Student: This site sets a mixed problem. The target offers greasy side chains (F14, V27, V30, L31, L60, L87, I89), a strand whose backbone can still hydrogen-bond, and charges close by at K8, D9, R88 and E90. How can one binder satisfy all three? The target is a response regulator receiver protein from Sphaerobacter, and the binder is a nanobody, numbered straight along its chain.
Target sequence: MQYSHAMKDVAMQFVLLDPNPDSAAEVRYVLSEAGHDVALATTIDEACRAAVLTSPDAVLVSTTATQIDVRLLRDKLQQLNYTGPILRIEPGME
Starting nanobody: DVQLQASGGGSVQAGGSLRLSCVASQNISTSNAMGWYRQVPGSQRERVALIISSYSFYAGSVEGRFTISRDNAKNSIYLQMNNLKPEDSAVYYCRADGSRAYWGQGTQVTVSS

Predicted structure:
């Protein structure tokens, strides 16, 4: 990859925790079209493994993850030395 | 280089509202990540809201109260902050991710009980 200050946006790395694979694929598609990388996870344990493997800039929690205990997710990620943000997804307003 | 100018901070009572603005010196593609961070003295900056393409992302502590938006014609993003709480008091910074990370100067938000 050629270093070019003017030719490339900074790509972000995300872990997306979404128990619903169809909605997860849609979010990943949109973010990938914007030039970002997304690792998908359907459970807290998968999200933690993905966070260790990819060192993400943020862990994203889908709106369909209403049964996911975000406090438990945060505690487990902190135990794995993840100190980045955990963000909930909201579709953009028209 | 992109320069970011943040404004709109101030003092307000709990339950009140404020709207922060961040104007970029250049056109910003919607594919670029832009967002708001906040920092309380003695702590690290924390990401409060992020906008990329058609998605907005929020820290759990502000979900439902804060709304990030973008006006591409004005090269601007905004943070509408409703139902403010004393724990929202911080210096707020905008950030844009382009060829590198660009930061605005902070704007102080103070919420009194």
């Amino acid at each position: 990859m050629q270093y070019s200050h003017a030719m490339k946006d900074v790509a972000m790395q995300f872990v997306l925790l979404d128990p619903n694979p169809d909605s997860a694929a849609e979010v990943r598609y949109v973010l990938s079209e914007a030039g970002h990388d997304v690792a998908l996870a359907t459970t807290i344990d998968e999200a933690c493994r993905a966070a260790v493997l990819t060192s993400p800039d943020a862990v994203l929690v889908s709106t369909t993850a209403t049964q996911i205990d975000v406090r438990l997710l945060r505690d487990k990620l902190q135990q794995l030395n993840y100190t980045g943000p955990i963000l909930r997804i909201e579709p953009g307003m028209e | 280089d992109v320069q970011l100018q943040a404004s709109g901070g101030g003092s307000v009572q709990a339950g009140g509202s404020l709207r922060l603005s961040c104007v970029a010196s250049q056109n910003i593609s919607t594919s670029n990540a832009m967002g708001w961070y906040r920092q309380v003295p003695g702590s690290q900056r924390e990401r409060v809201a992020l906008i990329i393409s058609s998605y907005s992302f929020y820290a759990g502590s502000v979900e439902g109260r804060f709304t990030i938006s973008r006006d591409n014609a004005k090269n601007s993003i905004y943070l509408q902050m409703n139902n403010l709480k004393p724990e929202d008091s911080a210096v707020y910074y905008c950030r844009a991710d382009g060829s590198r990370a660009y930061w605005g100067q902070g704007t102080q938000v103070t919420v009194s009980s």

Tutor: Start with what the nanobody already does. Its CDR2 lies along the target's strand, with backbone hydrogen bonds from S54, S56 and Y58 to the target's G92, E90 and R88. I52, Y55 and F57 cover the greasy patch, CDR1 reaches the target's A34, H36 and D9, and E63 forms a salt bridge with the target's R88. Structures and outcomes alike are computed, the outcomes being scored from predicted interfaces, and nothing here was measured.

Student: Trial 1 makes two CDR2 swaps, Y58->Q and A59->F. How do they change binding?

Tutor: They are predicted to erode it, so the start remains the running best. Y58 pairs backbone to backbone with the target's R88 and rests on its E90, while A59 only grazes the target's L87. The new pair yields no reliable pose. Glutamine lacks an aromatic ring to lay on E90, which may be part of the loss.

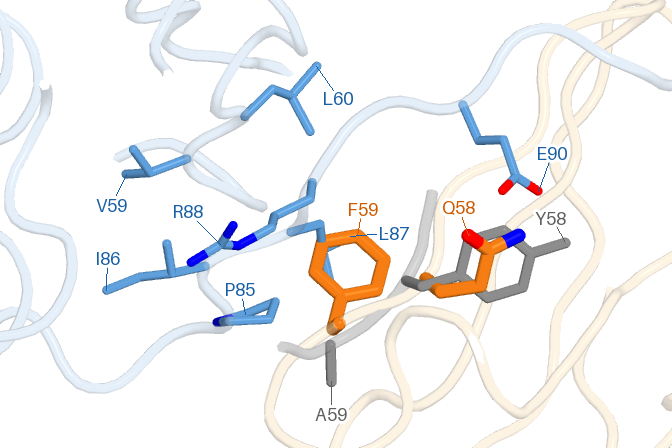
Y58->Q and A59->F laid onto the earlier design's pose near the target's L87, R88 and E90, with old side chains gray, new ones orange and target residues blue. Throughout, dashed lines are the polar contacts of just the one model drawn; the discussion ignores those that don't recur across predictions.

Student: Trial 2 swaps N32->K in CDR1 and S99->N in CDR3. Does the favourability of binding go up or down?

Tutor: It goes down, by prediction, and the start stays in place. N32 sits against the target's D9, and S99 lies at the edge of its K8 and V10. Neither new residue is placed with confidence. A lysine facing D9 looks sensible on charge alone, so the contacts don't explain this result.

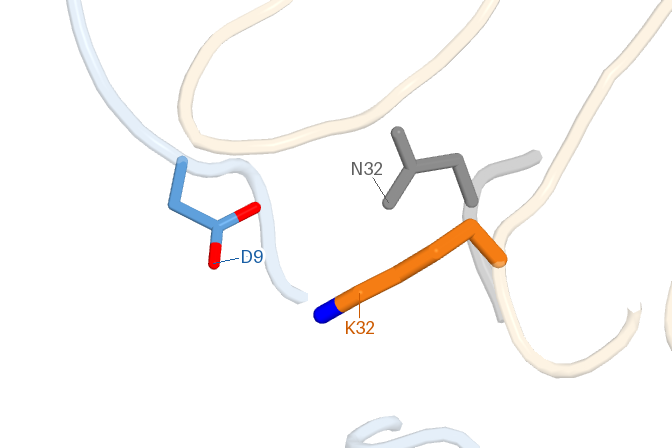
N32->K beside the target's D9.

Student: Trial 3 stays in CDR2 with S53->M and Y55->K. Up, down or flat?

Tutor: Down, in the model's view, and the running best is unchanged. Y55 covers the target's V27, V30 and I89, and S53 skims V30 and A34. The modelled contacts can't be trusted once both change. A likely reason is that lysine brings a charge to a greasy surface that Y55 had covered with a ring.

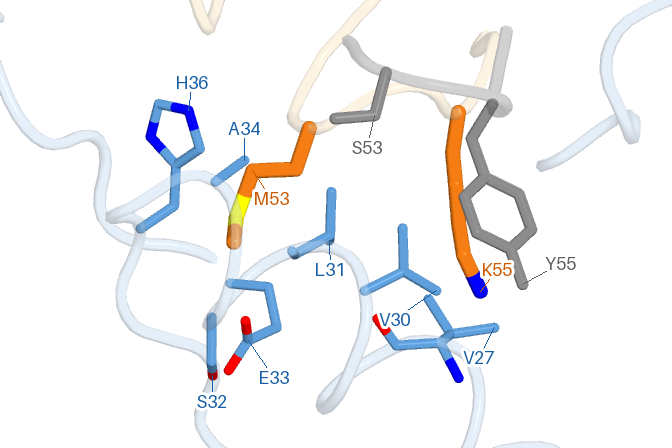
S53->M and Y55->K laid onto the earlier design's pose, near the target's V27, V30 and A34.

Student: Trial 4 keeps a ring there: Y55->W, with S53->G. What happens to binding?

Tutor: It is expected to weaken, and the swaps are dropped. The old contacts are the same as in trial 3, and again no dependable replacement appears. Tryptophan is aromatic, so lost greasiness is a poor explanation. Its larger size may not fit over V27, V30 and I89, but S53->G could equally be to blame.

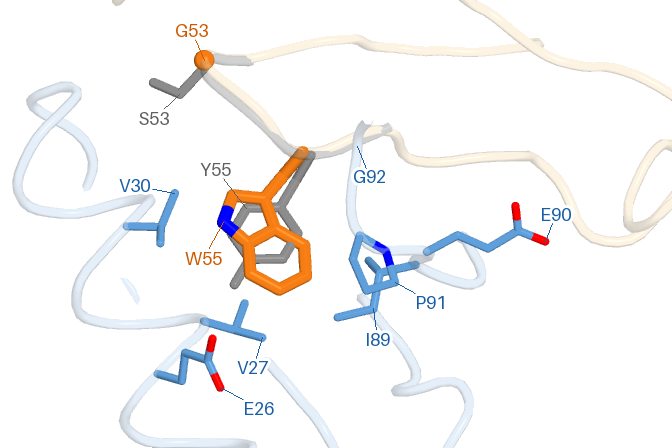
Y55->W and S53->G near the target's V27, V30 and I89.

Student: Trial 5 puts glutamine at two places, S31->Q in CDR1 and I52->Q in CDR2. Is binding more or less favourable?

Tutor: Less favourable, according to the prediction, so the start is kept. S31 touches the target's A34 and its backbone bonds to H36. I52 nestles against the target's F14 and L31. The variant's interface is not resolved. Glutamine is polar where I52 was greasy, which probably suits F14 and L31 badly.

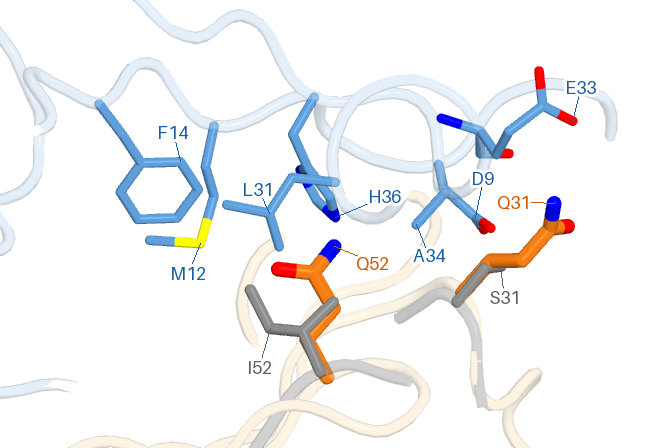
S31->Q and I52->Q laid onto the earlier design's pose, near the target's F14, L31, A34 and H36.

Student: Trial 6 tries S31->R with S54->N in CDR2. Up, down or flat?

Tutor: Down, as computed, and neither swap is carried forward. S31 has the A34 and H36 contacts just described, and S54 pairs backbone to backbone with the target's G92. The model doesn't settle on a clear arrangement for the pair. Nothing in the contacts says which swap does the harm.

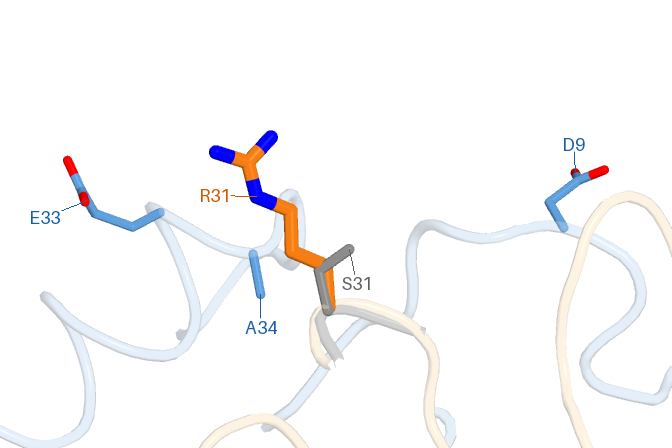
S31->R near the target's D9, E33 and A34.

Student: Trial 7 is Y55->R with S99->R in CDR3. How does binding respond?

Tutor: The prediction is that it suffers, and the running best holds. Y55 gives up its place over V27, V30 and I89, while S99 was only at the fringe of the target's K8 and V10. No trustworthy contacts replace them. Arginine, like lysine in trial 3, sets a charge against the greasy patch, a plausible cause.

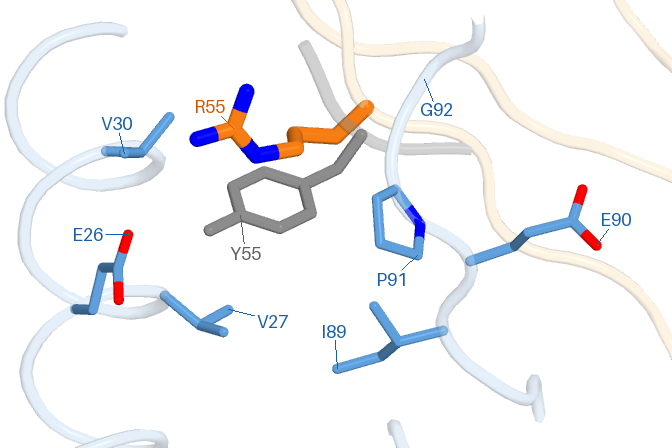
Y55->R laid onto the earlier design's pose, near the target's V27, V30 and I89.

Student: Trial 8 enlarges two CDR2 residues, I52->W and S56->Y. Does favourability rise or fall?

Tutor: It falls, by prediction, and the start survives. I52 fits against the target's F14 and L31, and S56 pairs through its backbone with E90. The new side chains have no settled position. Tryptophan is greasy but much bulkier than isoleucine, so crowding at F14 and L31 is one possible reason.

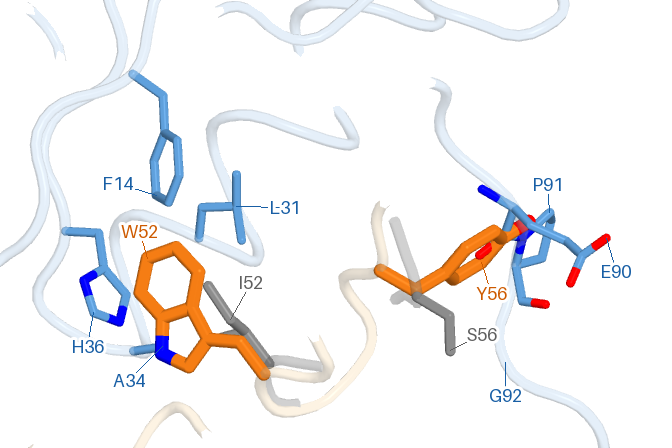
I52->W and S56->Y laid onto the earlier design's pose, near the target's F14, L31 and E90.

Student: Trial 9 is S53->F in CDR2 and R100->V in CDR3. Up, down or flat?

Tutor: Down, the model says, so both are set aside. S53 has slight contact with the target's V30 and A34, and R100 with its H5 and V10. The variant's contacts stay uncertain. Phenylalanine might have been expected to like V30 and A34, so the loss goes unexplained.

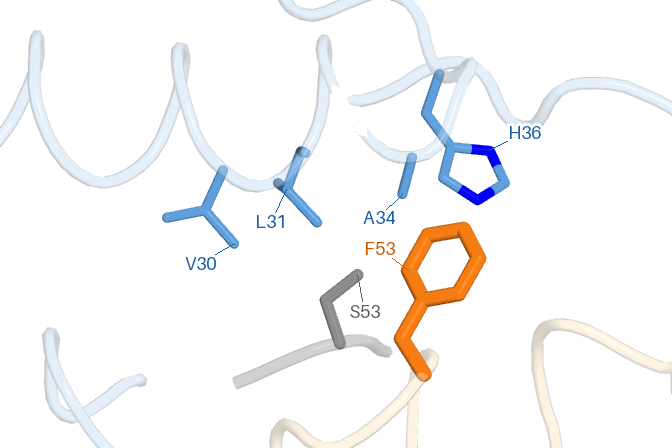
S53->F near the target's V30, L31 and A34.

Student: Trial 10 pairs S53->D with F57->Y, both in CDR2. What does that do to binding?

Tutor: It is predicted to impair binding, and the running best doesn't move. F57 is buried among the target's L31, L60, L87 and I89, with S53 at the rim by V30 and A34. The model gives no firm view of the new contacts. Tyrosine adds a polar hydroxyl to F57's ring, perhaps unwelcome among those greasy residues.

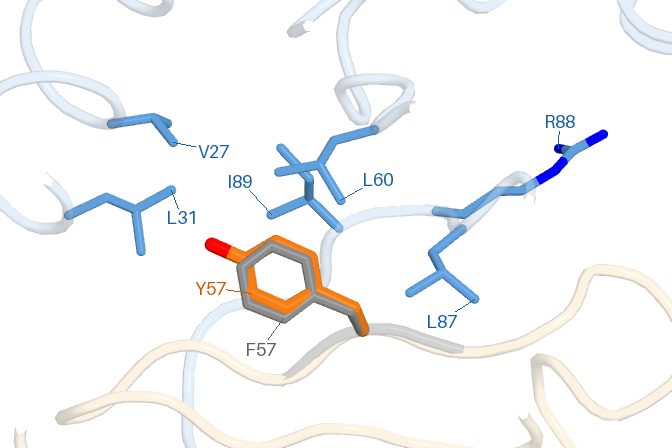
F57->Y laid onto the earlier design's pose, near the target's L31, L60, L87 and I89.

Student: Trial 11 repeats F57->Y, now with Y55->K. Is binding more favourable?

Tutor: No, it is computed to be less so, and the start is still the one to beat. Both residues serve the greasy patch, Y55 over V27, V30 and I89 and F57 over L31, L60, L87 and I89. Their replacements can't be placed reliably. The pair adds polarity and charge there, which fits the loss without dividing the blame.

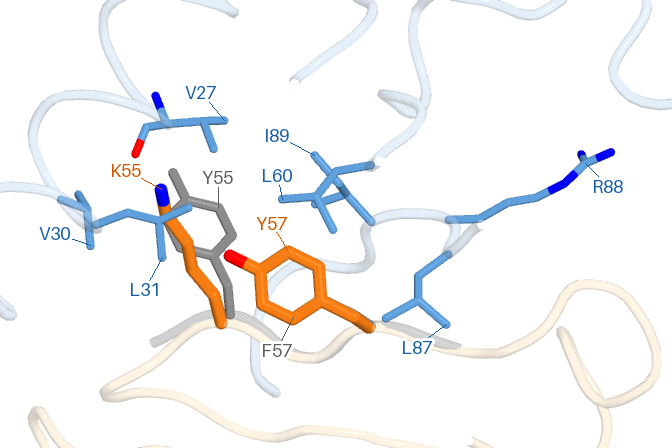
F57->Y and Y55->K laid onto the earlier design's pose, near the target's V27, L31, L87 and I89.

Student: Trial 12 returns to S31->R, this time with S99->D in CDR3. Up, down or flat?

Tutor: Up, by prediction, and both swaps join the running best. R31 keeps the contact with the target's A34 and the backbone bond to H36. D99 stays at the edge of K8 and V10, and Y55 loses its contact with I89. So the contact list doesn't show a gain. An acidic side chain near the target's K8 may help through charge, but that is inference.

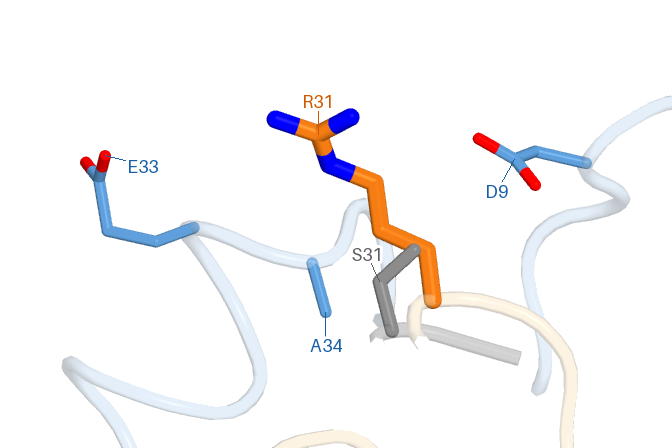
S31->R near the target's D9, E33 and A34.

Student: Trial 13 changes CDR1 in that new design: R31->T and N32->S. How does binding fare?

Tutor: It is predicted to be badly damaged, and R31 and N32 stay. In the running best, N32 touches the target's M7 and its side chain hydrogen-bonds to the backbone of K8, while R31 holds A34 and H36. The replacements have no clear pose. Serine is shorter than asparagine and may not reach K8's backbone, though the loss of R31 could matter as much.

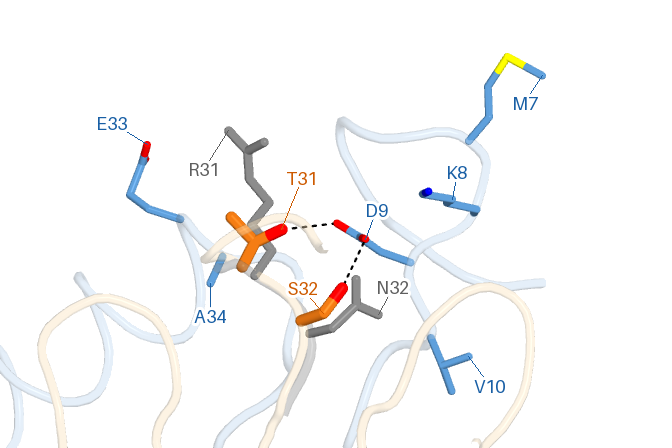
R31->T and N32->S near the target's M7, K8, D9 and A34.

Student: Trial 14 swaps A59->I in CDR2 and G98->R in CDR3. Does favourability go up or down?

Tutor: It goes up by a large margin, as modelled, and both swaps are kept. R98 gains a backbone-to-backbone hydrogen bond with the target's V10, where G98 had only brushed M7, K8 and V10. I59 still just grazes I86 and L87. Elsewhere N32 now bonds to the target's D9 and L50 reaches M12 and F14, while V2, I28 and N32 let go of M7. The added hydrogen bonds may explain the gain, but the two swaps aren't separated.

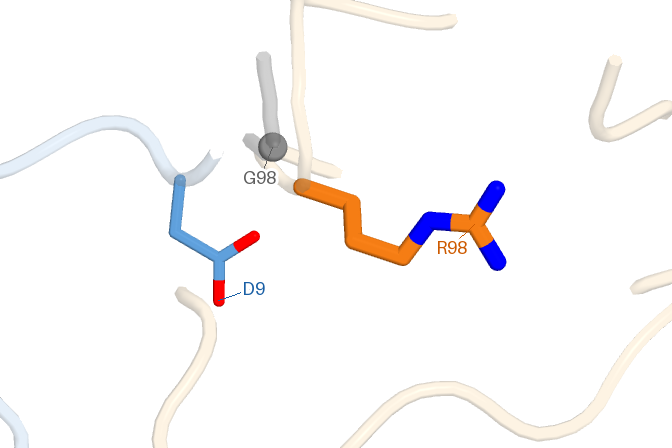
G98->R near the target's D9, with the old binder laid onto the new pose.

Student: Trial 15 makes two CDR2 residues greasier, S56->L and Y58->F. Up, down or flat?

Tutor: Up, the prediction says, and this becomes the running best. L56 keeps the backbone pairing with the target's E90 and adds side-chain contact with E90 and G92. F58 keeps everything Y58 had, the pairing with R88 and the contact with E90. Y55 also gains E90 and F57 gains F14, though L50 loses F14. Leucine's larger greasy surface probably contributes, and Y58's hydroxyl seems dispensable.

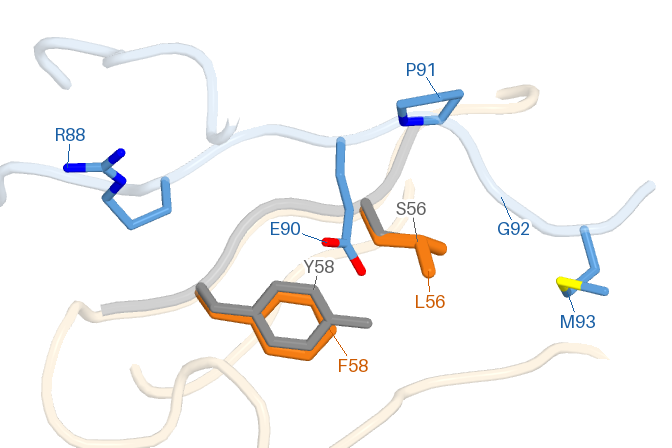
S56->L and Y58->F near the target's R88, E90 and G92.

Student: Trial 16 tries I52->V and S53->R in CDR2. What happens to binding?

Tutor: It is expected to drop sharply, so neither is adopted. I52 now meets the target's F14, L31 and H36, and S53 still only skims V30 and A34. The new contacts are left unclear. Valine is greasy but smaller than isoleucine and may fill the space less well, while S53->R may also be at fault.

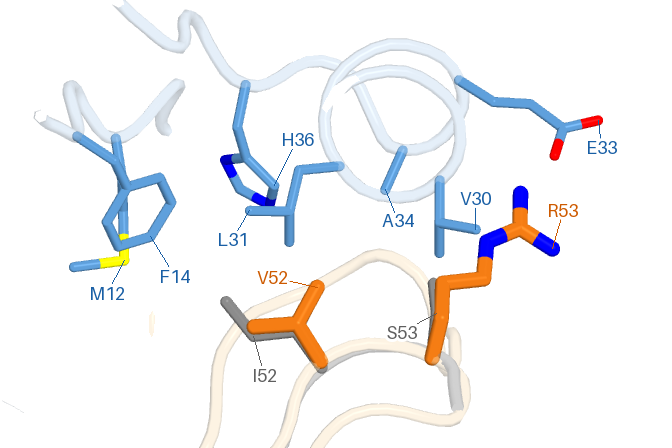
I52->V and S53->R near the target's F14, V30, L31 and A34.

Student: Which design ends up best?

Tutor: The one from trial 15, carrying S31->R, S56->L, Y58->F, A59->I, G98->R and S99->D. It is predicted to bind far better than the start, with a confident modelled interface.
Final nanobody: DVQLQASGGGSVQAGGSLRLSCVASQNISTRNAMGWYRQVPGSQRERVALIISSYLFFIGSVEGRFTISRDNAKNSIYLQMNNLKPEDSAVYYCRADRDRAYWGQGTQVTVSS

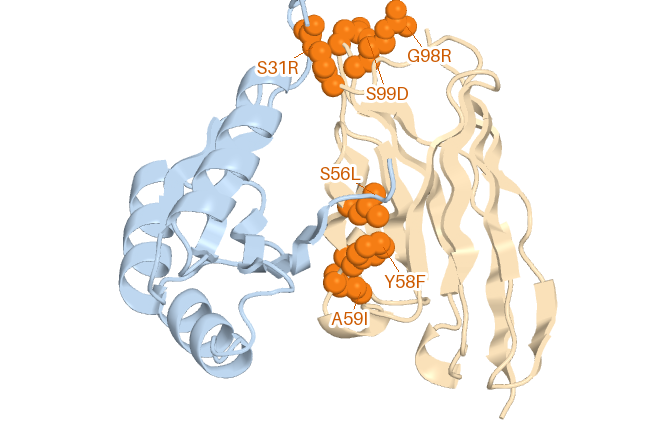
The whole final complex, target pale blue and nanobody pale orange, with the side chains that differ from the start as orange spheres.

Student: So what does this target want from a binder?

Tutor: The predictions favor a greasy CDR2 core. Keep I52 against the target's F14 and L31, since glutamine, tryptophan and valine all come out worse there, each with a partner swap. Keep F57 among L31, L60, L87 and I89, and Y55 over V27, V30 and I89. Lysine, arginine and tryptophan all fail at 55, again never alone.

Student: And along the strand?

Tutor: Preserve the backbone pairing from 54, 56 and 58 to the target's G92, E90 and R88. Position 58 seems to want an aromatic ring, with or without a hydroxyl, and leucine does well at 56. E63 keeps its salt bridge with R88 throughout the final design. Leave S53 small and uncharged: methionine, glycine, phenylalanine, aspartate and arginine all sit in losing pairs, so even that advice is tentative.

Student: What about CDR1 and CDR3?

Tutor: Keep N32, which bonds to the target's D9 in the final model; lysine and serine both lose in pairs. Arginine at 31 loses beside S54->N but wins beside S99->D, so its value depends on company or is small. At 99, aspartate near the target's K8 looks better than asparagine or arginine, and R98 brings a backbone bond to V10. Above all, avoid charge on the greasy patch, and test paired swaps singly before trusting either one.